# Design review: a nanobody against a Bacteroidales dipeptidase

Charged side chains on a protein surface are well solvated, and a binder that covers them must replace the water it displaces. The site on this Bacteroidales dipeptidase posed that problem, with aspartates and lysines set among hydrophobic residues on helices and loops.

Target sequence: LCHNGSNDICDSARGDAEWGGLSPFGKEVVAEMNRLGILVDVSHAAESTFYDALEISTQPIIASHSSARALCNHPRNLTDDQLKALAEKQGVVQVCLYKGFINEDAEKASLTDAIRHINHIADLIGINHVGIGSDFDGDGELIGCRASNELINITLRLLKDGYKENDIAKIWGGNLLRIMSRVQSAYNG

Starting nanobody: QVQLVESGGGSVQAGGSLRLSCAASGNIDDLYVVGWFRQGPGKEREGVASINVARGSTYYTDSVKGRFTISQDNAKNTIYLQMNSLKPEDTAMYFCAGKGELGGLPDRPENYDYWGRGTQVTVSS

All structures and effects on binding were computed by a predictive model, and none was measured. Each mutant was made from the parent sequence, meaning the best design up to then, and compared with it. Mutations were all in the binder, and numbering is sequential along each chain.

## CDR2 and its neighbouring loops

The binder was first altered by N52R in CDR2 and L102V in CDR3, which left its predicted grip about as it was. Neither this mutant nor the starting design could be placed reliably on the target, so contacts offered no explanation. The parent sequence stayed unchanged.

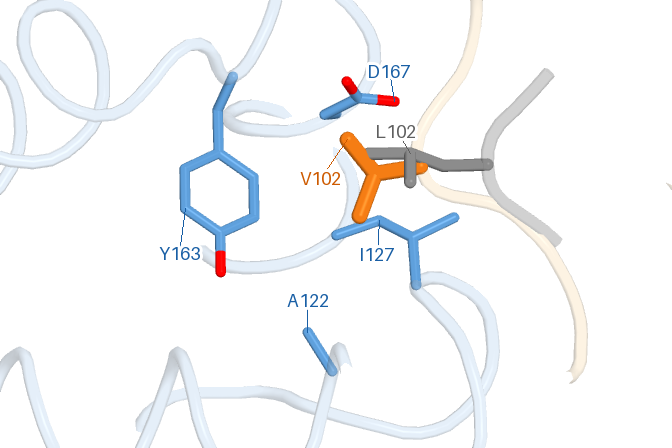
L102V with the old side chain in gray, the new one in orange and target residues Ala122, Ile127, Tyr163 and Asp167 in blue. These views use one predicted model apiece and draw its polar contacts as dashes; only those that persist from model to model count as bonds in the text.

With R55G in CDR2 and G103A in CDR3, the modelled interaction suffered. One loop lost a long cationic side chain and the other some backbone freedom, but the binding geometry remained too uncertain to blame either. Both were dropped.

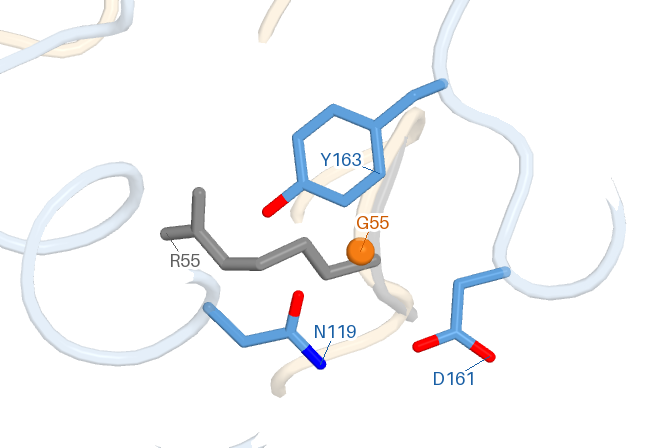
R55G, with the old binder laid onto the new pose, near target residues Asn119, Asp161 and Tyr163.

The binder with D29L in CDR1 and S57T in CDR2 was expected to bind more avidly than the parent sequence. It now had a defined position on the target, although its Leu29 only grazed the target's Lys164 and its Thr57 made no lasting contact. Direct contacts did not explain the gain, and the pair was carried forward together.

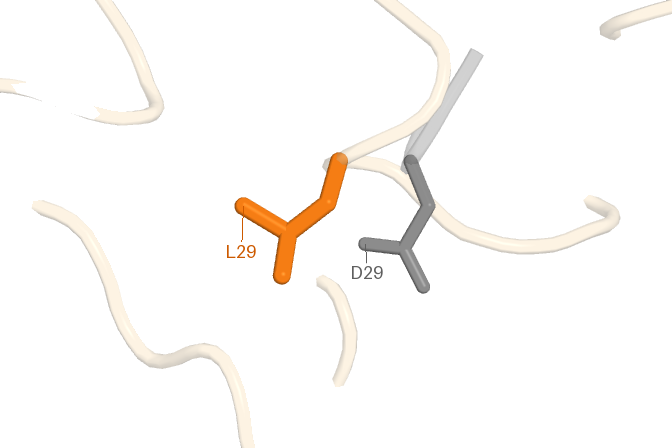
D29L, with no target residue close enough to be drawn.

## The later part of CDR3

The P106Q mutant was predicted to associate more readily than the parent sequence. The proline had made no stable contact, whereas the longer, polar glutamine hydrogen-bonded to Lys84 on a target helix.

The rest of the interface rearranged too. Binder Asn52 gained a hydrogen bond to target Asp123, and binder Arg55 lay against target Tyr163 and hydrogen-bonded to it. Hydrogen bonds were lost from the binder's Asp30 backbone, Tyr32 and Arg55 to the target's Lys164, Asp167 and Asp161 backbone, respectively. The benefit may have reflected this whole exchange. P106Q was kept.

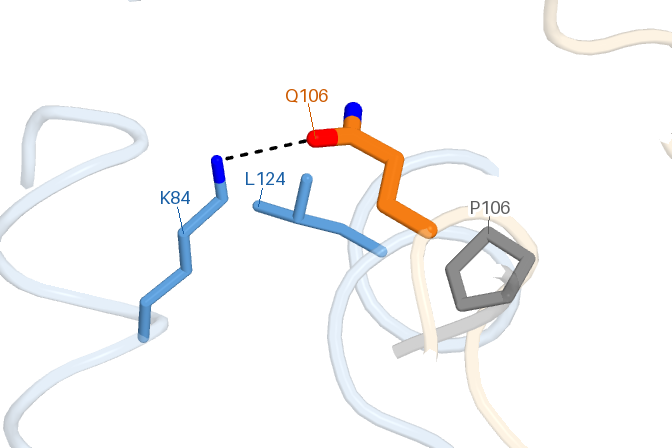
P106Q, with the old binder laid onto the new pose, near target residues Lys84 and Leu124.

With R108P, the binder gripped the target about the same in the model. Neither arginine nor proline engaged the target consistently from this CDR3 position, and the mutant was not adopted.

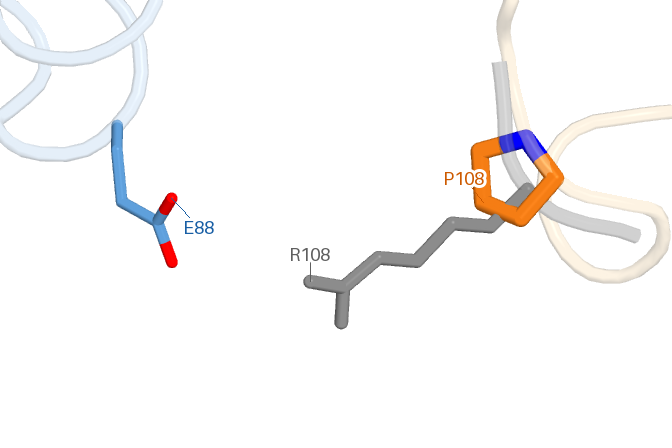
R108P and the target's Glu88.

## Binder Arg55 and the CDR3 loop

R55H and L102I were introduced together, and the predicted grip was greatly loosened. Binder Arg55 had formed a salt bridge with target Asp123, packed against target Asn119, Asp161 and Tyr163, and hydrogen-bonded to that tyrosine. Binder Leu102 had rested on target Ile127 and Tyr163, with a backbone hydrogen bond to Ile127.

The mutant could no longer be placed with confidence. Histidine is shorter than arginine and mostly neutral, while isoleucine branches close to the backbone, so either could have contributed. Neither was kept.

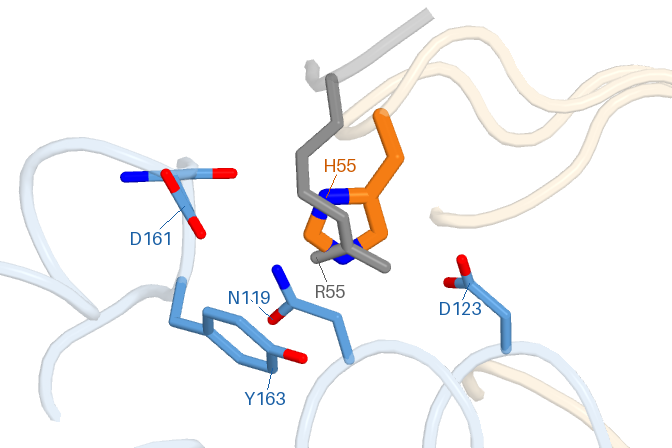
R55H and target residues Asn119, Asp123, Asp161 and Tyr163.

The computed interaction also suffered with R55V and L105S, and the binder sat differently. Its Val55, unable to form a salt bridge, lay against target Lys84 and Leu124. Binder Leu105 had packed against target Asp123 and bonded to its backbone; the serine instead hydrogen-bonded to target Asp167 and the backbones of Gly162 and Lys164, also touching that lysine. These polar contacts apparently did not repay the loss of the earlier arrangement, and the parent sequence stood.

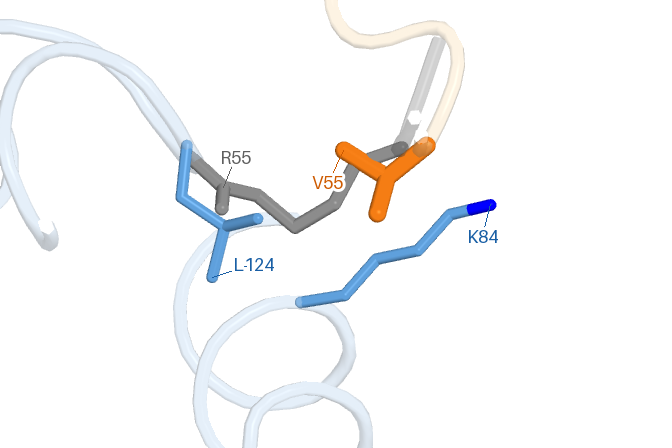
R55V, with the old binder laid onto the new pose, near target residues Lys84 and Leu124.

The binder with G100K and R108P, both in CDR3, was expected to bind more avidly than the parent sequence. Neither position held a steady contact before or after, but binder Tyr32 regained its hydrogen bond to target Asp167, as did binder Arg55 to the target's Asp161 backbone. Since R108P alone had changed little, G100K probably mattered, acting indirectly by itself or with the proline. Both were carried forward.

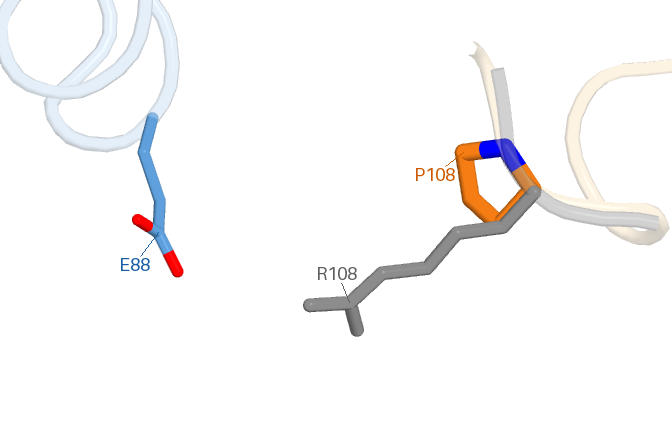
R108P in the double mutant, with the target's Glu88.

## CDR1 and the target's Lys164 and Asp167

The Y32L mutant was predicted to associate far less readily than the parent sequence. The binder's tyrosine had packed against target Lys164 and Asp167 and hydrogen-bonded to the aspartate, while leucine merely brushed Lys164. The position seemed to need the ring's reach, its hydroxyl or both, and tyrosine was retained.

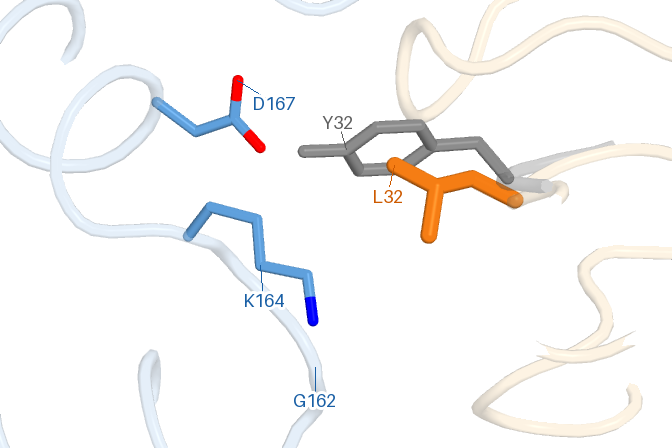
Y32L and target residues Gly162, Lys164 and Asp167.

With Y32L plus A54M in CDR2, the modelled binder again gripped far worse. Its Leu32 held none of the tyrosine's contacts, and its Met54, like the alanine before it, only skimmed target Asp161 and Gly162. Binder Gly104 gained backbone hydrogen bonds with target Ala122 and Asp123, while binder Leu102 lost its packing against target Ile127. Methionine did not rescue the missing tyrosine, and both mutations were discarded.

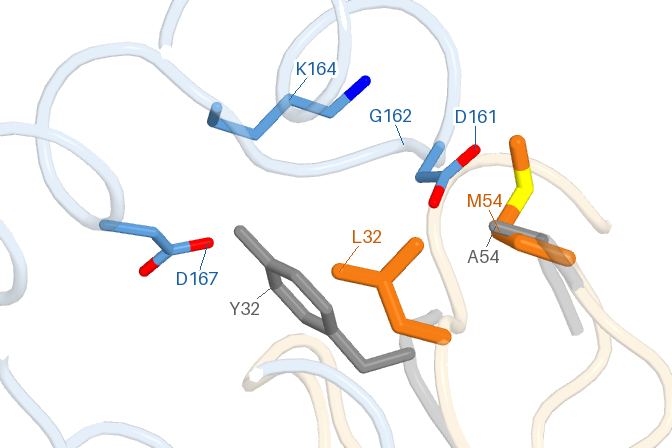
Y32L and A54M with target residues Asp161, Gly162, Lys164 and Asp167.

## The centre and flanks of CDR3

The binder was next altered by L105F, which loosened its predicted grip. Phenylalanine preserved the backbone hydrogen bond with target Asp123 but lost leucine's packing there. Binder Thr57 also stopped packing against that aspartate, and binder Gln106 lost its bond to target Lys84, although binder Tyr32 gained one to the target's Lys164 backbone. The rigid ring may have fitted poorly and shifted its neighbours. Leucine stayed.

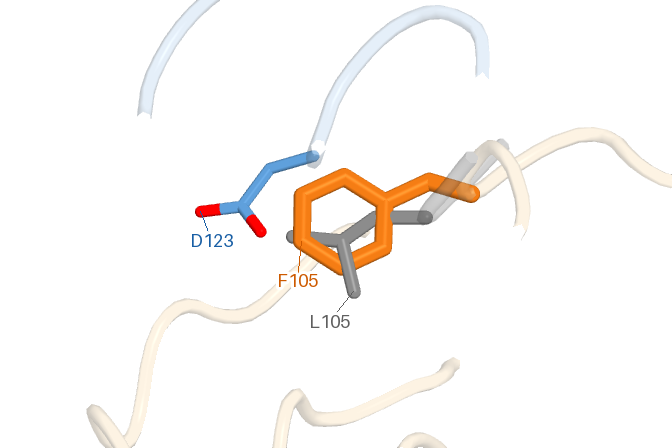
L105F and the target's Asp123.

The computed interaction benefited from K99Q. Neither residue made a persistent contact with the target, so contacts did not explain the result. Removing a positive charge may have affected the loop's conformation. The mutation joined the parent sequence.

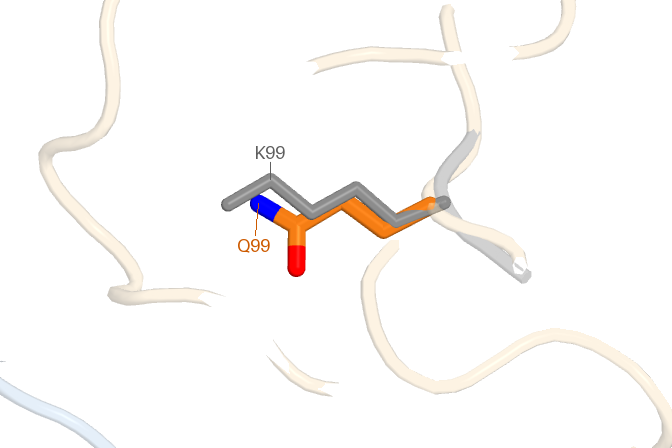
K99Q, with no target residue near enough to be drawn.

The binder with D107V was expected to bind more avidly than the parent sequence, and replaced it. An acid had given way to a small, branched hydrophobic residue, neither in regular contact with the target, so the effect was presumably indirect again.

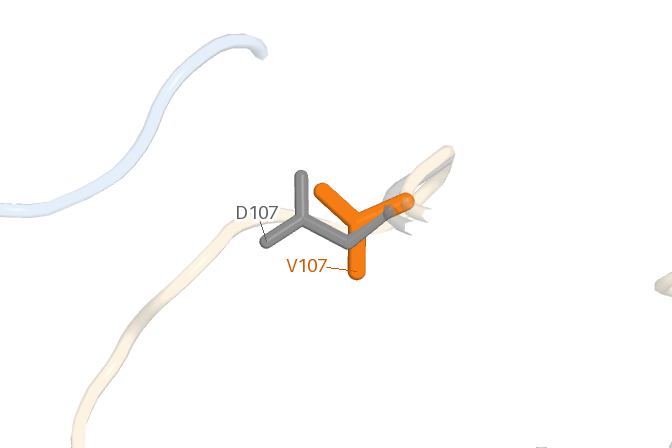
D107V, with no target residue within drawing range.

The mutant carrying G103L and G104V was predicted to associate far less readily. Binder Gly103 had lightly touched target Ile125 and Gly126, and binder Gly104 had skirted target Ala122, Asp123, Leu124 and Gly126. With both replaced, no reliable binding geometry remained. The glycines may have let the loop bend and lie close to the target, though their roles were not separated. Both were retained.

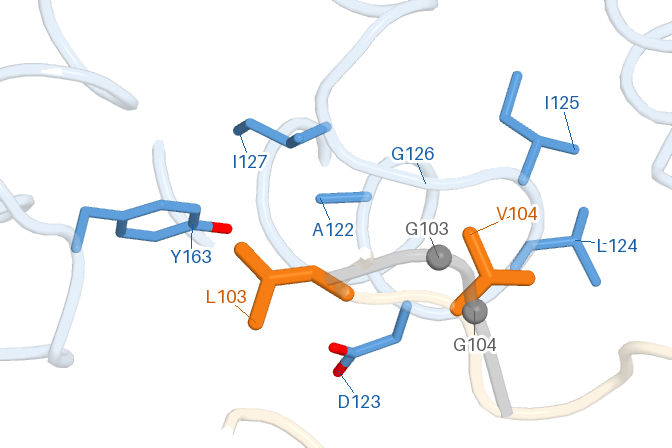
G103L and G104V, laid onto the earlier design's pose, with target residues Ala122 through Ile127 and Tyr163.

With T57I in CDR2 and L102E in CDR3, the binder gripped far worse in the model. Its Thr57 had by now hydrogen-bonded to target Asp123, against which isoleucine could only pack. Binder Leu102 had lain on target Ala122 and paired backbones with target Ile127; glutamate instead touched target Asn128 and hydrogen-bonded to target His129.

Binder Asn52 also lost its bond to target Asp123, and the binder's Arg55 and Glu101 lost packing against target Asp161 and Ile127, respectively. New contacts, from binder Arg55 to target Gly162 and between the backbones of binder Gly103 and target Gly126, did not compensate. Depriving the aspartate of donors and charging a hydrophobic position were both plausible causes. Neither mutation was kept.

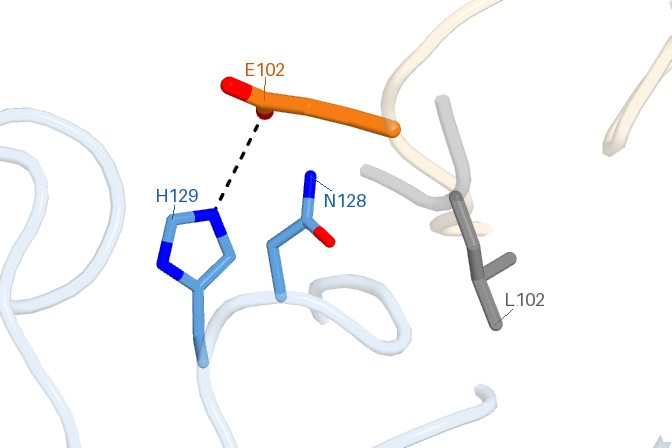
L102E, with the old binder laid onto the new pose, near target residues Asn128 and His129.

## The interface as a whole

The best design was the D107V mutant, which also carried D29L, S57T, K99Q, G100K, P106Q and R108P. It was predicted to bind far better than the starting nanobody, with a confidently modelled interface.

Final sequence: QVQLVESGGGSVQAGGSLRLSCAASGNILDLYVVGWFRQGPGKEREGVASINVARGTTYYTDSVKGRFTISQDNAKNTIYLQMNSLKPEDTAMYFCAGQKELGGLQVPPENYDYWGRGTQVTVSS

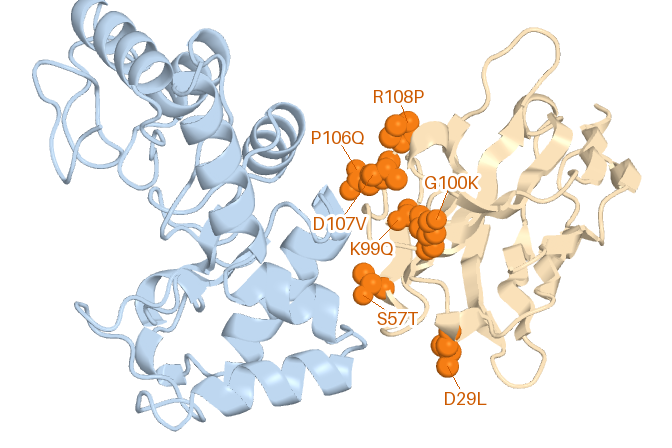
The final complex, with the target in pale blue, the binder in pale orange and side chains that differ from the start as orange spheres.

The predictions favor a binder that surrounds the target's Asp123 with polar partners: arginine at position 55, hydrogen-bonding side chains at 52 and 57, and the backbone at 105. They also favor tyrosine at binder position 32 against target Lys164 and Asp167, and glutamine at 106 to reach target Lys84. Binder Glu101, never varied, packed against target Ile127, hydrogen-bonded to target Asn128 and formed a salt bridge with target Lys170.

In CDR3, the favored arrangement has leucines at 102 and 105 around two glycines, allowing backbone pairing with the target, while flanking positions such as 99 and 107 offer room for indirect gains. The predictions argue most directly against leucine at 32 and phenylalanine at 105. On the weaker evidence of paired mutations, they also discourage replacing binder Arg55, enlarging the glycines, removing the hydroxyl at 57 or placing an acid at 102.